Binder mutations against the ferredoxin subunit of a non-heme iron oxygenase

The target is the ferredoxin subunit of a non-heme iron oxygenase from Ottowia, with this sequence: MNDWIAVATEGELFEGAAIAVTPIDDEIAIYKTEAGEVFATDNICTHDGHGRLCDGWLEGYEIECPLHQGRFDIRSGEATLAPCSDAIRSYAAKIEDGRVWLRLVD

The starting binder is a nanobody, and both chains are numbered sequentially from their first residue: EVQLVESGGGLVQTGDSLRLSCAASGSISSDQIMAWFRQAPGKQRELVARVNGDGSATYADFAKVRFTISRDTAKQTVYLQMSSLRPEDTAVYYCAVNIYARKYWGQGTQVTVSS

Predicted structure:
């Protein structure tokens, strides 16, 4: 079964910005770097259960939760700065044929 | 659309204080991050300070002691109180607001600190 899902149009996602999508149950953040690379993670910060990462501070490959300033690597989901210590899940994402694709593996 | 207007810049002397203001037009949520950046001639734009979604402040190392960021949510305005100014603080100071990880910028206000 093909796990790739179209979740947005390319024009909805600007360089240096993020969006949130909810393809099944969980809200997922999709980020686009200044260089145009696309990555995806769970949208809810693991530290507080409330901070939406798509509303956070994006610099390079780090997204900082807007509420308590914990950071994650958007490529891997690894926590990179306290108070965040638990990783968030990351997902494969790509832009192809004018659409943003997300892969919900496993 | 959000527009940001900085004010309060000018020419001052070493050791002076200066207060910058940034007023936002358009709808801004109280939990959206607002920030001050600066750019000196020939240098990259750098973070000075920001007010985070929970109301706490984050400062660049050079700003921790001498600068204070604050926010008046009702006026949609962020302030930067600068004290003990030095010539190396000379720069254009930019206000920013972060909406869906994207930064929206003001046009900047010039601060010049003479010896």
């Amino acid at each position: 079964m093909n796990d790739w899902i179209a979740v947005a149009t390319e024009g909805e996602l600007f360089e240096g910005a993020a969006i949130a999508v909810t393809p099944i149950d969980d809200e997922i953040a999709i980020y686009k770097t200044e260089a145009g690379e696309v990555f995806a993670t769970d949208n809810i910060c693991t530290h507080d259960g409330h901070g939406r990462l798509c509303d956070g501070w994006l610099e390079g490959y780090e997204i900082e939760c807007p509420l308590h300033q914990g950071r994650f690597d958007i490529r891997s989901g690894e926590a990179t700065l306290a108070p965040c210590s638990d990783a968030i899940r990351s997902y494969a994402a790509k832009i192809e044929d004018g659409r943003v694709w997300l892969r919900l593996v496993d | 659309e959000v527009q940001l207007v900085e004010s309060g810049g000018g020419l001052v002397q070493t050791g002076d204080s200066l207060r910058l203001s940034c007023a936002a037009s358009g709808s801004i949520s109280s939990d959206q991050i607002m920030a001050w950046f600066r750019q000196a001639p020939g240098k990259q734009r750098e973070l000075v300070a920001r007010v985070n979604g929970d109301g706490s402040a984050t400062y660049a190392d050079f700003a921790k002691v001498r600068f204070t960021i604050s926010r008046d949510t009702a006026k949609q305005t962020v302030y930067l109180q600068m004290s003990s100014l030095r010539p190396e603080d000379t720069a254009v100071y930019y206000c920013a607001v972060n909406i869906y990880a994207r930064k929206y910028w003001g046009q900047g206000t010039q601060v010049t600190v003479s010896s």

Every structure and every binding effect described here is computed; none has been measured.

In round 1, if I33L/G53L/D54T/S56T is made in the starting binder, binding to the target is likely to be much poorer. In the template, the binder's Ile33, in CDR1, packs against the target's Trp57 and Pro66. The other three positions lie in CDR2: Gly53 shares a backbone-to-backbone hydrogen bond with the target's Pro66, Asp54 rests on Leu67, and Ser56 makes slight contact with Gln69. With all four changed, the model finds no binding arrangement it trusts, so the new contacts cannot be read. Replacing glycine with bulky leucine may crowd the loop, but no single mutation can be blamed. The template is unchanged.

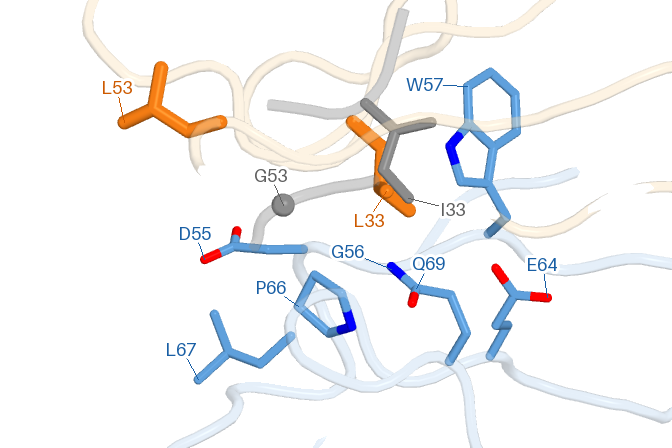
Close-up of I33L and G53L, with the old side chains in gray, the new ones in orange and target residues including Trp57, Pro66 and Leu67 in blue. Only one of the repeated predictions is pictured each time, with dashes for its possible hydrogen bonds; only those that persist from model to model count as bonds in the text.

In round 2, it is T58K that is being evaluated, and the resulting binder is predicted to be a far looser binder of the target than the running best. Thr58 sits in CDR2 and has no steady contact with the target, so the mutation gives up no visible interaction. It adds length and a positive charge, yet the model cannot place the complex reliably. The contacts do not explain so large a drop. Thr58 stays in the template.

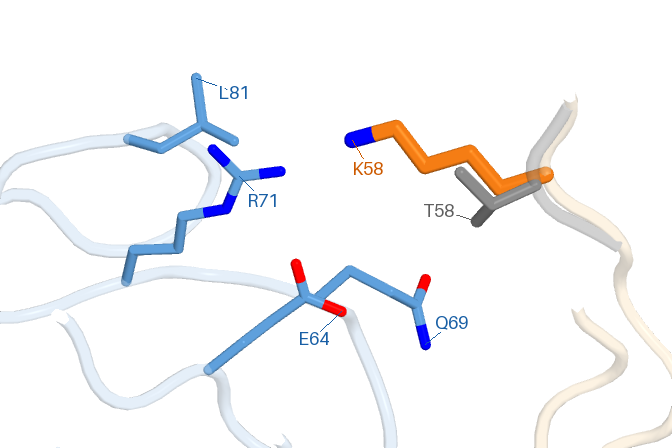
Close-up of T58K, laid onto the earlier design's pose, near the target's Glu64, Gln69 and Arg71.

In round 3, our model estimates that S56T, made alone, greatly diminishes binding. The binder's Ser56 only grazes the target's Gln69, and threonine keeps the hydroxyl while adding one methyl group. Such a modest change would not obviously cost much, but the predicted complex loses its dependable arrangement. Nothing in the contacts accounts for this, and the template keeps Ser56.

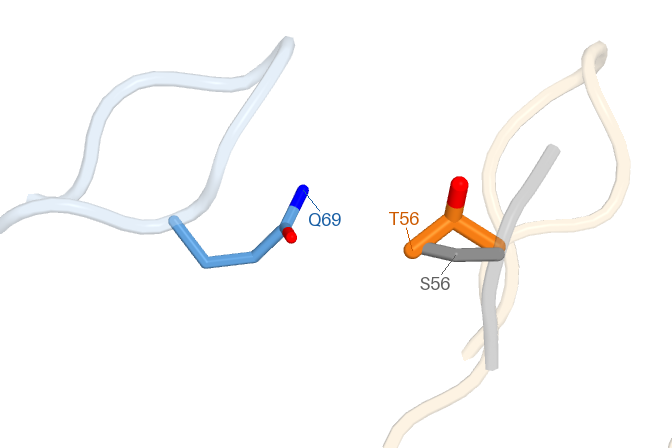
Close-up of S56T, laid onto the earlier design's pose, beside the target's Gln69.

In round 4, the complex formed by the target and the binder bearing I33T is likely far looser than with the running best. Here position 33 is tested by itself. Ile33 lays a fully hydrophobic side chain against the target's Trp57 and Pro66, whereas threonine is smaller and carries a polar hydroxyl. A plausible reading is that this surface loses greasy contact it needs. No trustworthy pose remains to confirm it, and Ile33 is retained.

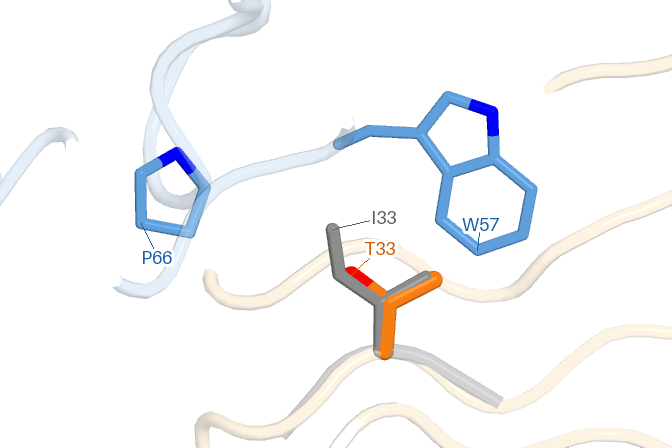
Close-up of I33T, laid onto the earlier design's pose, facing the target's Trp57 and Pro66.

In round 5, carrying N52R/N98T/A101R, the binder is probably a much weaker binder than the running best. Asn52, in CDR2, packs against the target's Gln69. In CDR3, the side chain of Asn98 hydrogen-bonds to the backbone of the target's Asp55 and Gly56 and also touches Trp57, while Ala101 packs on Ala17 and Leu58 and pairs backbone to backbone with Cys54. Arginine is far larger than alanine and may not fit that close contact. The three mutations are not separated, however, and their new contacts cannot be judged. None is kept.

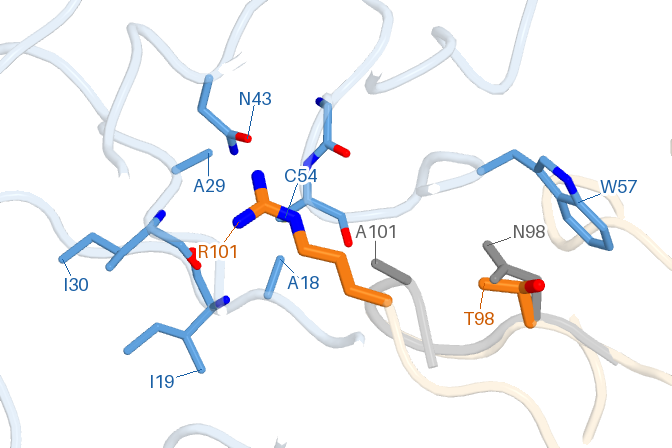
Close-up of N98T and A101R, laid onto the earlier design's pose, with the target's Ala18, Cys54 and Trp57 among the residues drawn.

In round 6, per the model, D31H probably boosts affinity for the target. Asp31, in CDR1, has no steady contact with the target; His31 lightly touches the target's Pro66 and Leu67. The mutation exchanges a negative charge for an aromatic ring, which is likely better suited to these two nonpolar residues. As the only change, it can be credited with the predicted gain. His31 enters the template.

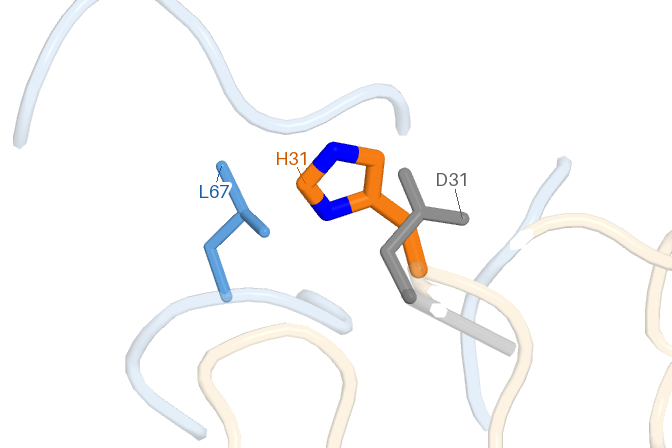
Close-up of D31H next to the target's Leu67.

In round 7, if I33W/Y100V/R102Y is added to the His31 template, binding to the target is likely to be much poorer. Ile33 still covers the target's Trp57 and Pro66. In CDR3, Tyr100 pairs with Ala18 through the backbone and packs on Cys54, and Arg102 lies against Phe14 and Ala17. The model returns no reliable pose for the triple mutant. Tryptophan may be too large for the space isoleucine fills, though the other two changes could equally be at fault. The template stays as it is.

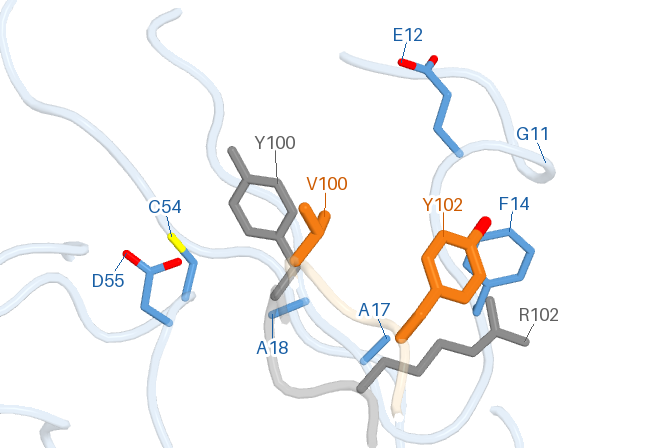
Close-up of Y100V and R102Y, laid onto the earlier design's pose, near the target's Phe14, Ala17, Ala18 and Cys54.

In round 8, it is N52L/D54N/S56Y/R102V that is being evaluated, and the resulting binder is predicted to be a far looser binder of the target than the running best. Three of the positions are in CDR2, where Asn52 and Ser56 meet the target's Gln69 and Asp54 meets Leu67. The fourth, Arg102 in CDR3, packs on Phe14 and Ala17. Leucine at position 52 cannot offer the polar group that asparagine presents to Gln69, which may contribute. With four changes and no dependable pose, the cause stays open, and all four are dropped.

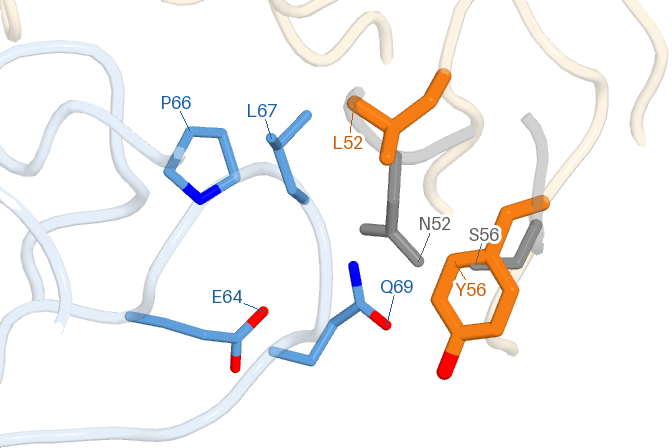
Close-up of N52L and S56Y, laid onto the earlier design's pose, near the target's Glu64, Pro66, Leu67 and Gln69.

In round 9, our model estimates that R50M/D54L/Y100F/R102F greatly diminishes binding. Arg50, in CDR2, packs on the target's Trp57 and forms a salt bridge with Glu64, although it also lies close to the like-charged Arg71. Methionine could still cover the tryptophan but cannot pair with the glutamate, a likely part of the loss. The changes at Asp54, Tyr100 and Arg102 arrive at the same time, so the share of each is unknown. The template does not change.

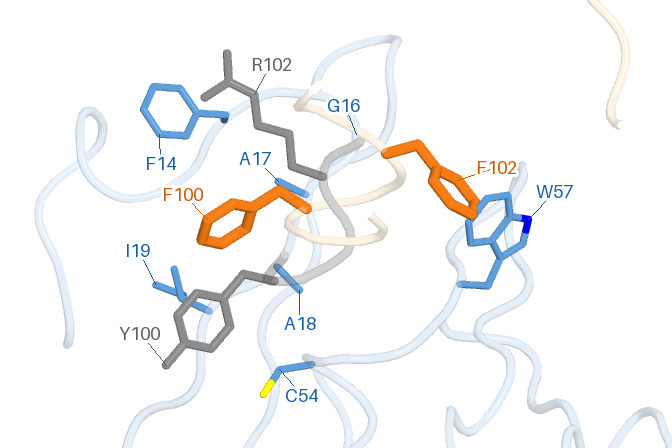
Close-up of Y100F and R102F, laid onto the earlier design's pose, near the target's Phe14, Ala17, Ala18 and Cys54.

In round 10, the complex formed by the target and the binder bearing A35G/R50D/N52Y/S56E is likely far looser than with the running best. Ala35, in CDR1, packs on the target's Trp57, and glycine removes its methyl group. More strikingly, R50D sets a negative charge where Arg50 had paired with the target's Glu64, so attraction probably turns to repulsion. N52Y and S56E also alter the area facing Gln69, and the model trusts no pose for the combination. All four mutations are rejected.

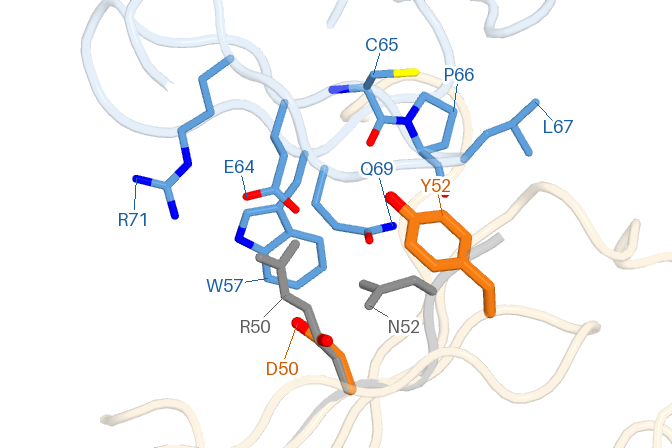
Close-up of R50D and N52Y, laid onto the earlier design's pose, with the target's Trp57, Glu64 and Gln69 among the residues drawn.

In round 11, carrying S56T/T58K/Y100Q/K103L, the binder is probably a stronger binder than the running best. Thr56 now packs properly on the target's Gln69, and Lys58 sits near the like-charged Arg71. Gln100 keeps the backbone pairing with Ala18, and its own backbone also hydrogen-bonds to Asp55. Lys103 had packed on Trp57 and hydrogen-bonded to the backbone of Leu58; Leu103 keeps only the packing, and Ala35 loses its touch on Trp57. Leucine's nonpolar side chain may suit the tryptophan better than lysine's charged one, but the gain belongs to the group. S56T and T58K each fared badly alone in the earlier template, so their effect seems to depend on context. All four join His31 in the template.

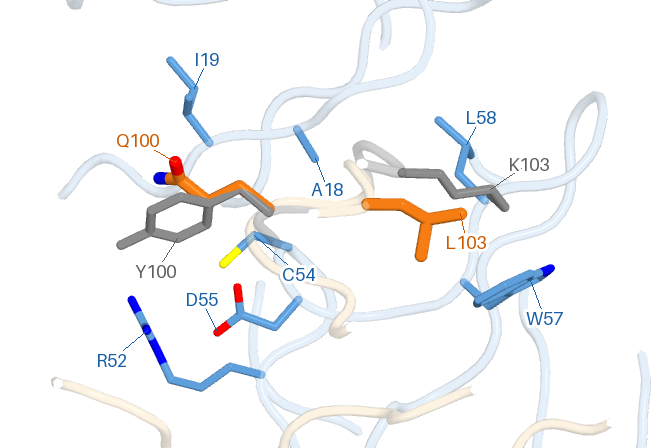
Close-up of Y100Q and K103L near the target's Ala18, Cys54, Asp55 and Trp57.

In round 12, per the model, G53P/T56P/A57S/R102M probably lowers affinity for the target by a wide margin. This time the contacts can be read. Pro53 loses Gly53's backbone pairing with the target's Pro66 and merely brushes Pro66 and Leu67. Pro56 hydrogen-bonds to Gln69 through its backbone, Ser57 loses a faint touch on Gln69, and Met102 still packs on Phe14 and Ala17. Elsewhere, His31 comes off Leu67, and Asn52 gives up hydrogen bonds to Glu64 and to the backbone of Cys65. Two rigid prolines may disturb CDR2, though the mutations are not tested apart. The template is kept.

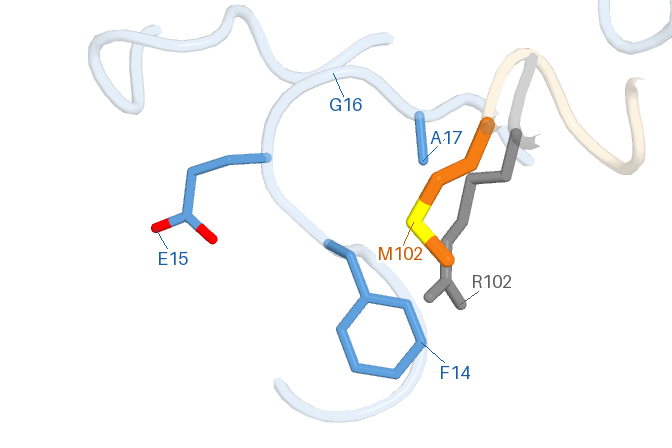
Close-up of R102M near the target's Phe14, Glu15, Gly16 and Ala17.

In round 13, if R50G is made, binding to the target is likely to be much poorer. This isolates position 50. Glycine has no side chain, so it can neither cover the target's Trp57 nor form the salt bridge with Glu64. Losing both probably outweighs any relief from moving a positive charge away from Arg71. The model no longer offers a believable complex, and Arg50 stays.

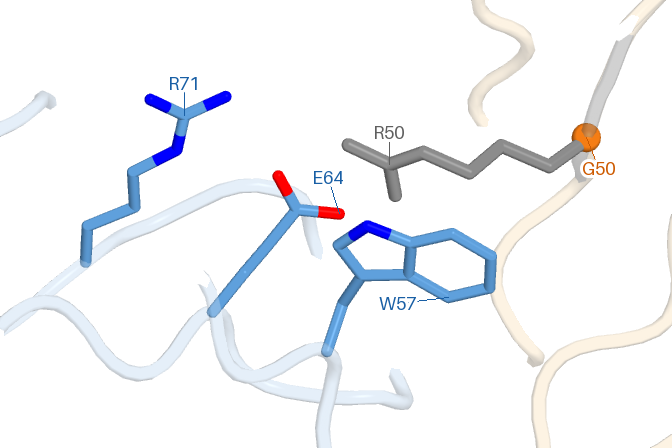
Close-up of R50G, laid onto the earlier design's pose, near the target's Trp57, Glu64 and Arg71.

In round 14, it is L103V that is being evaluated, and the resulting binder is predicted to be a far looser binder of the target than the running best. Leu103, in CDR3, packs on the target's Trp57. Valine is also nonpolar but shorter, so it probably covers less of the tryptophan. The size of the fall is still surprising for the loss of one carbon, and no secure pose exists to clarify it. The template retains Leu103.

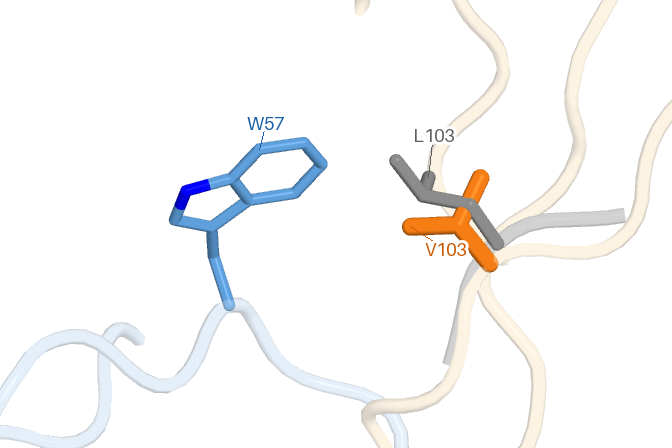
Close-up of L103V facing the target's Trp57.

In round 15, our model estimates that T56H leaves binding about the same. Thr56 packs on the target's Gln69; His56 does so too, and adds a hydrogen bond from its backbone to that residue. Since both side chains maintain the packing, a similar result is reasonable, and the extra bond brings no evident benefit. With no advantage predicted, the template continues with Thr56.

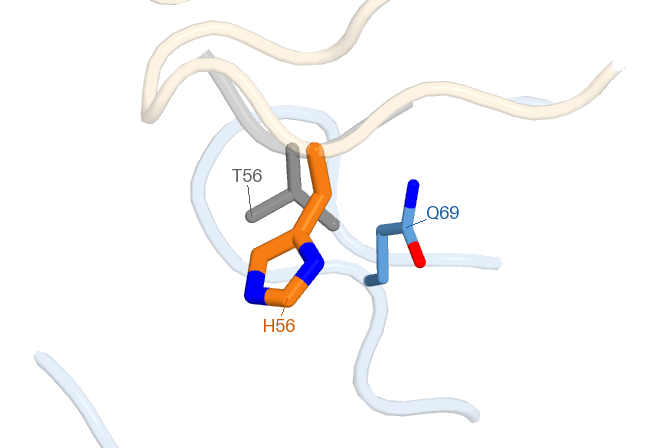
Close-up of T56H beside the target's Gln69.

In round 16, the complex formed by the target and the binder bearing R50E/D54T/T56S is likely far looser than with the running best. Arg50 holds its salt bridge with the target's Glu64, Asp54 pairs with Leu67 through the backbone while packing on Leu67 and His68, and Thr56 covers Gln69. Glutamate at position 50 would face Glu64 with the same negative charge, a likely source of repulsion. The other two changes may add to the damage, and no pose is firm enough to tell. None is carried forward.

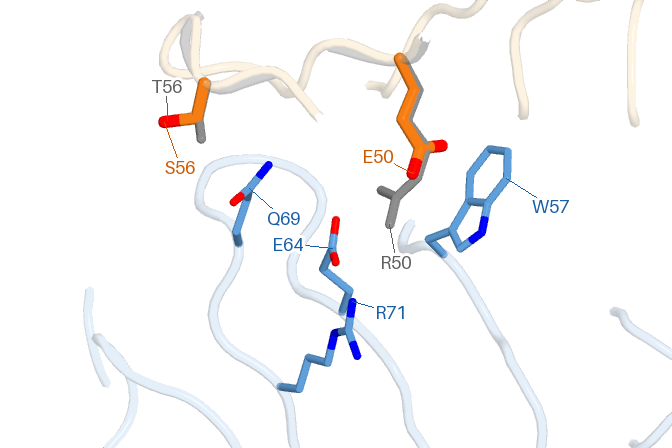
Close-up of R50E and T56S, laid onto the earlier design's pose, near the target's Trp57, Glu64, Gln69 and Arg71.

In round 17, carrying A57T, the binder is probably a weaker binder than the running best. Ala57, in CDR2, touches the target's Gln69 only faintly, and Thr57 has no steady contact at all. Nearby, Asn52 stops packing on Pro66. Threonine's greater bulk may shift the loop slightly, which would fit these small losses. Ala57 remains in the template.

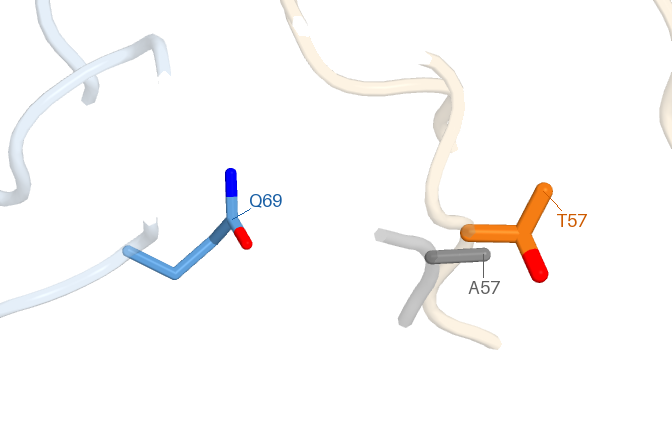
Close-up of A57T near the target's Gln69.

In round 18, per the model, Q32N/D54Y/Q100R probably boosts affinity for the target. Asn32, in CDR1, touches Asp55 as lightly as Gln32 did. Tyr54 still packs on Leu67 but gives up the backbone pairing there and the contact with His68. Arg100 keeps its backbone pairing with Ala18 and loses the one to Asp55. Asn52 also drops its hydrogen bonds to Glu64 and the backbone of Cys65, and its packing on Pro66. Against these losses, His31 gains side-chain hydrogen bonds to the backbone of His50 and Arg52 and packs on Gly51. Those new polar contacts may support the gain, but which mutation brings them about is unresolved. All three are adopted.

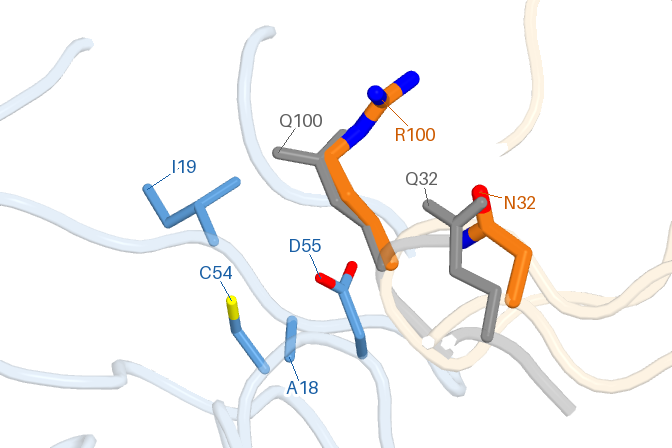
Close-up of Q32N and Q100R near the target's Ala18, Cys54 and Asp55.

The best design overall is therefore the one from round 18, predicted to bind far better than the starting binder, with moderate confidence in its interface. It carries D31H/Q32N/D54Y/S56T/T58K/Y100R/K103L: EVQLVESGGGLVQTGDSLRLSCAASGSISSHNIMAWFRQAPGKQRELVARVNGYGTAKYADFAKVRFTISRDTAKQTVYLQMSSLRPEDTAVYYCAVNIRARLYWGQGTQVTVSS

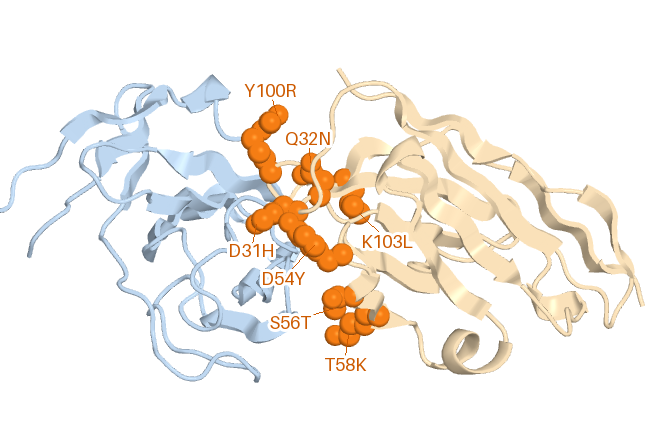
The whole final complex, with the target in pale blue, the binder in pale orange and the side chains that differ from the start as orange spheres.

For this target, the predictions favor a binder that surrounds Trp57 with nonpolar side chains and meets Glu64 with a positive charge. Ile33 and Leu103 supply much of the nonpolar cover. Threonine at 33 and valine at 103 each fail alone, while leucine and tryptophan at 33 fail only within groups, so the case against those two is weaker. Arg50 does double duty, covering Trp57 and pairing with Glu64. Its loss to glycine alone is severe, and every group that replaces it with methionine, aspartate or glutamate also fails. Lys58 joins the pairing with Glu64 in the final complex, but T58K is not helpful in every template.

Position 31 favors histidine over aspartate, near Pro66 and Leu67 and within reach of the backbone around His50 and Arg52. Position 56 needs a side chain that can rest on Gln69: threonine and histidine are predicted to be equivalent in the later template, even though S56T fails in the first. Ala57 is best left small, since threonine there is predicted to weaken binding.

In CDR3, position 100 tolerates glutamine and arginine in the successful groups, with the backbone pairing to Ala18 preserved, so its side chain seems less critical than its backbone. Asn98, Ala101 and Arg102 keep useful contacts in the final design, and every group that alters them fails, though none is tested alone. The same caution applies to Gly53 and Asn52. At position 54, tyrosine appears in a successful group, while threonine, asparagine and leucine appear only in failed ones. The predictions therefore favor avoiding negative charge opposite Glu64, trimmed or polar side chains against Trp57, and wholesale changes across CDR2.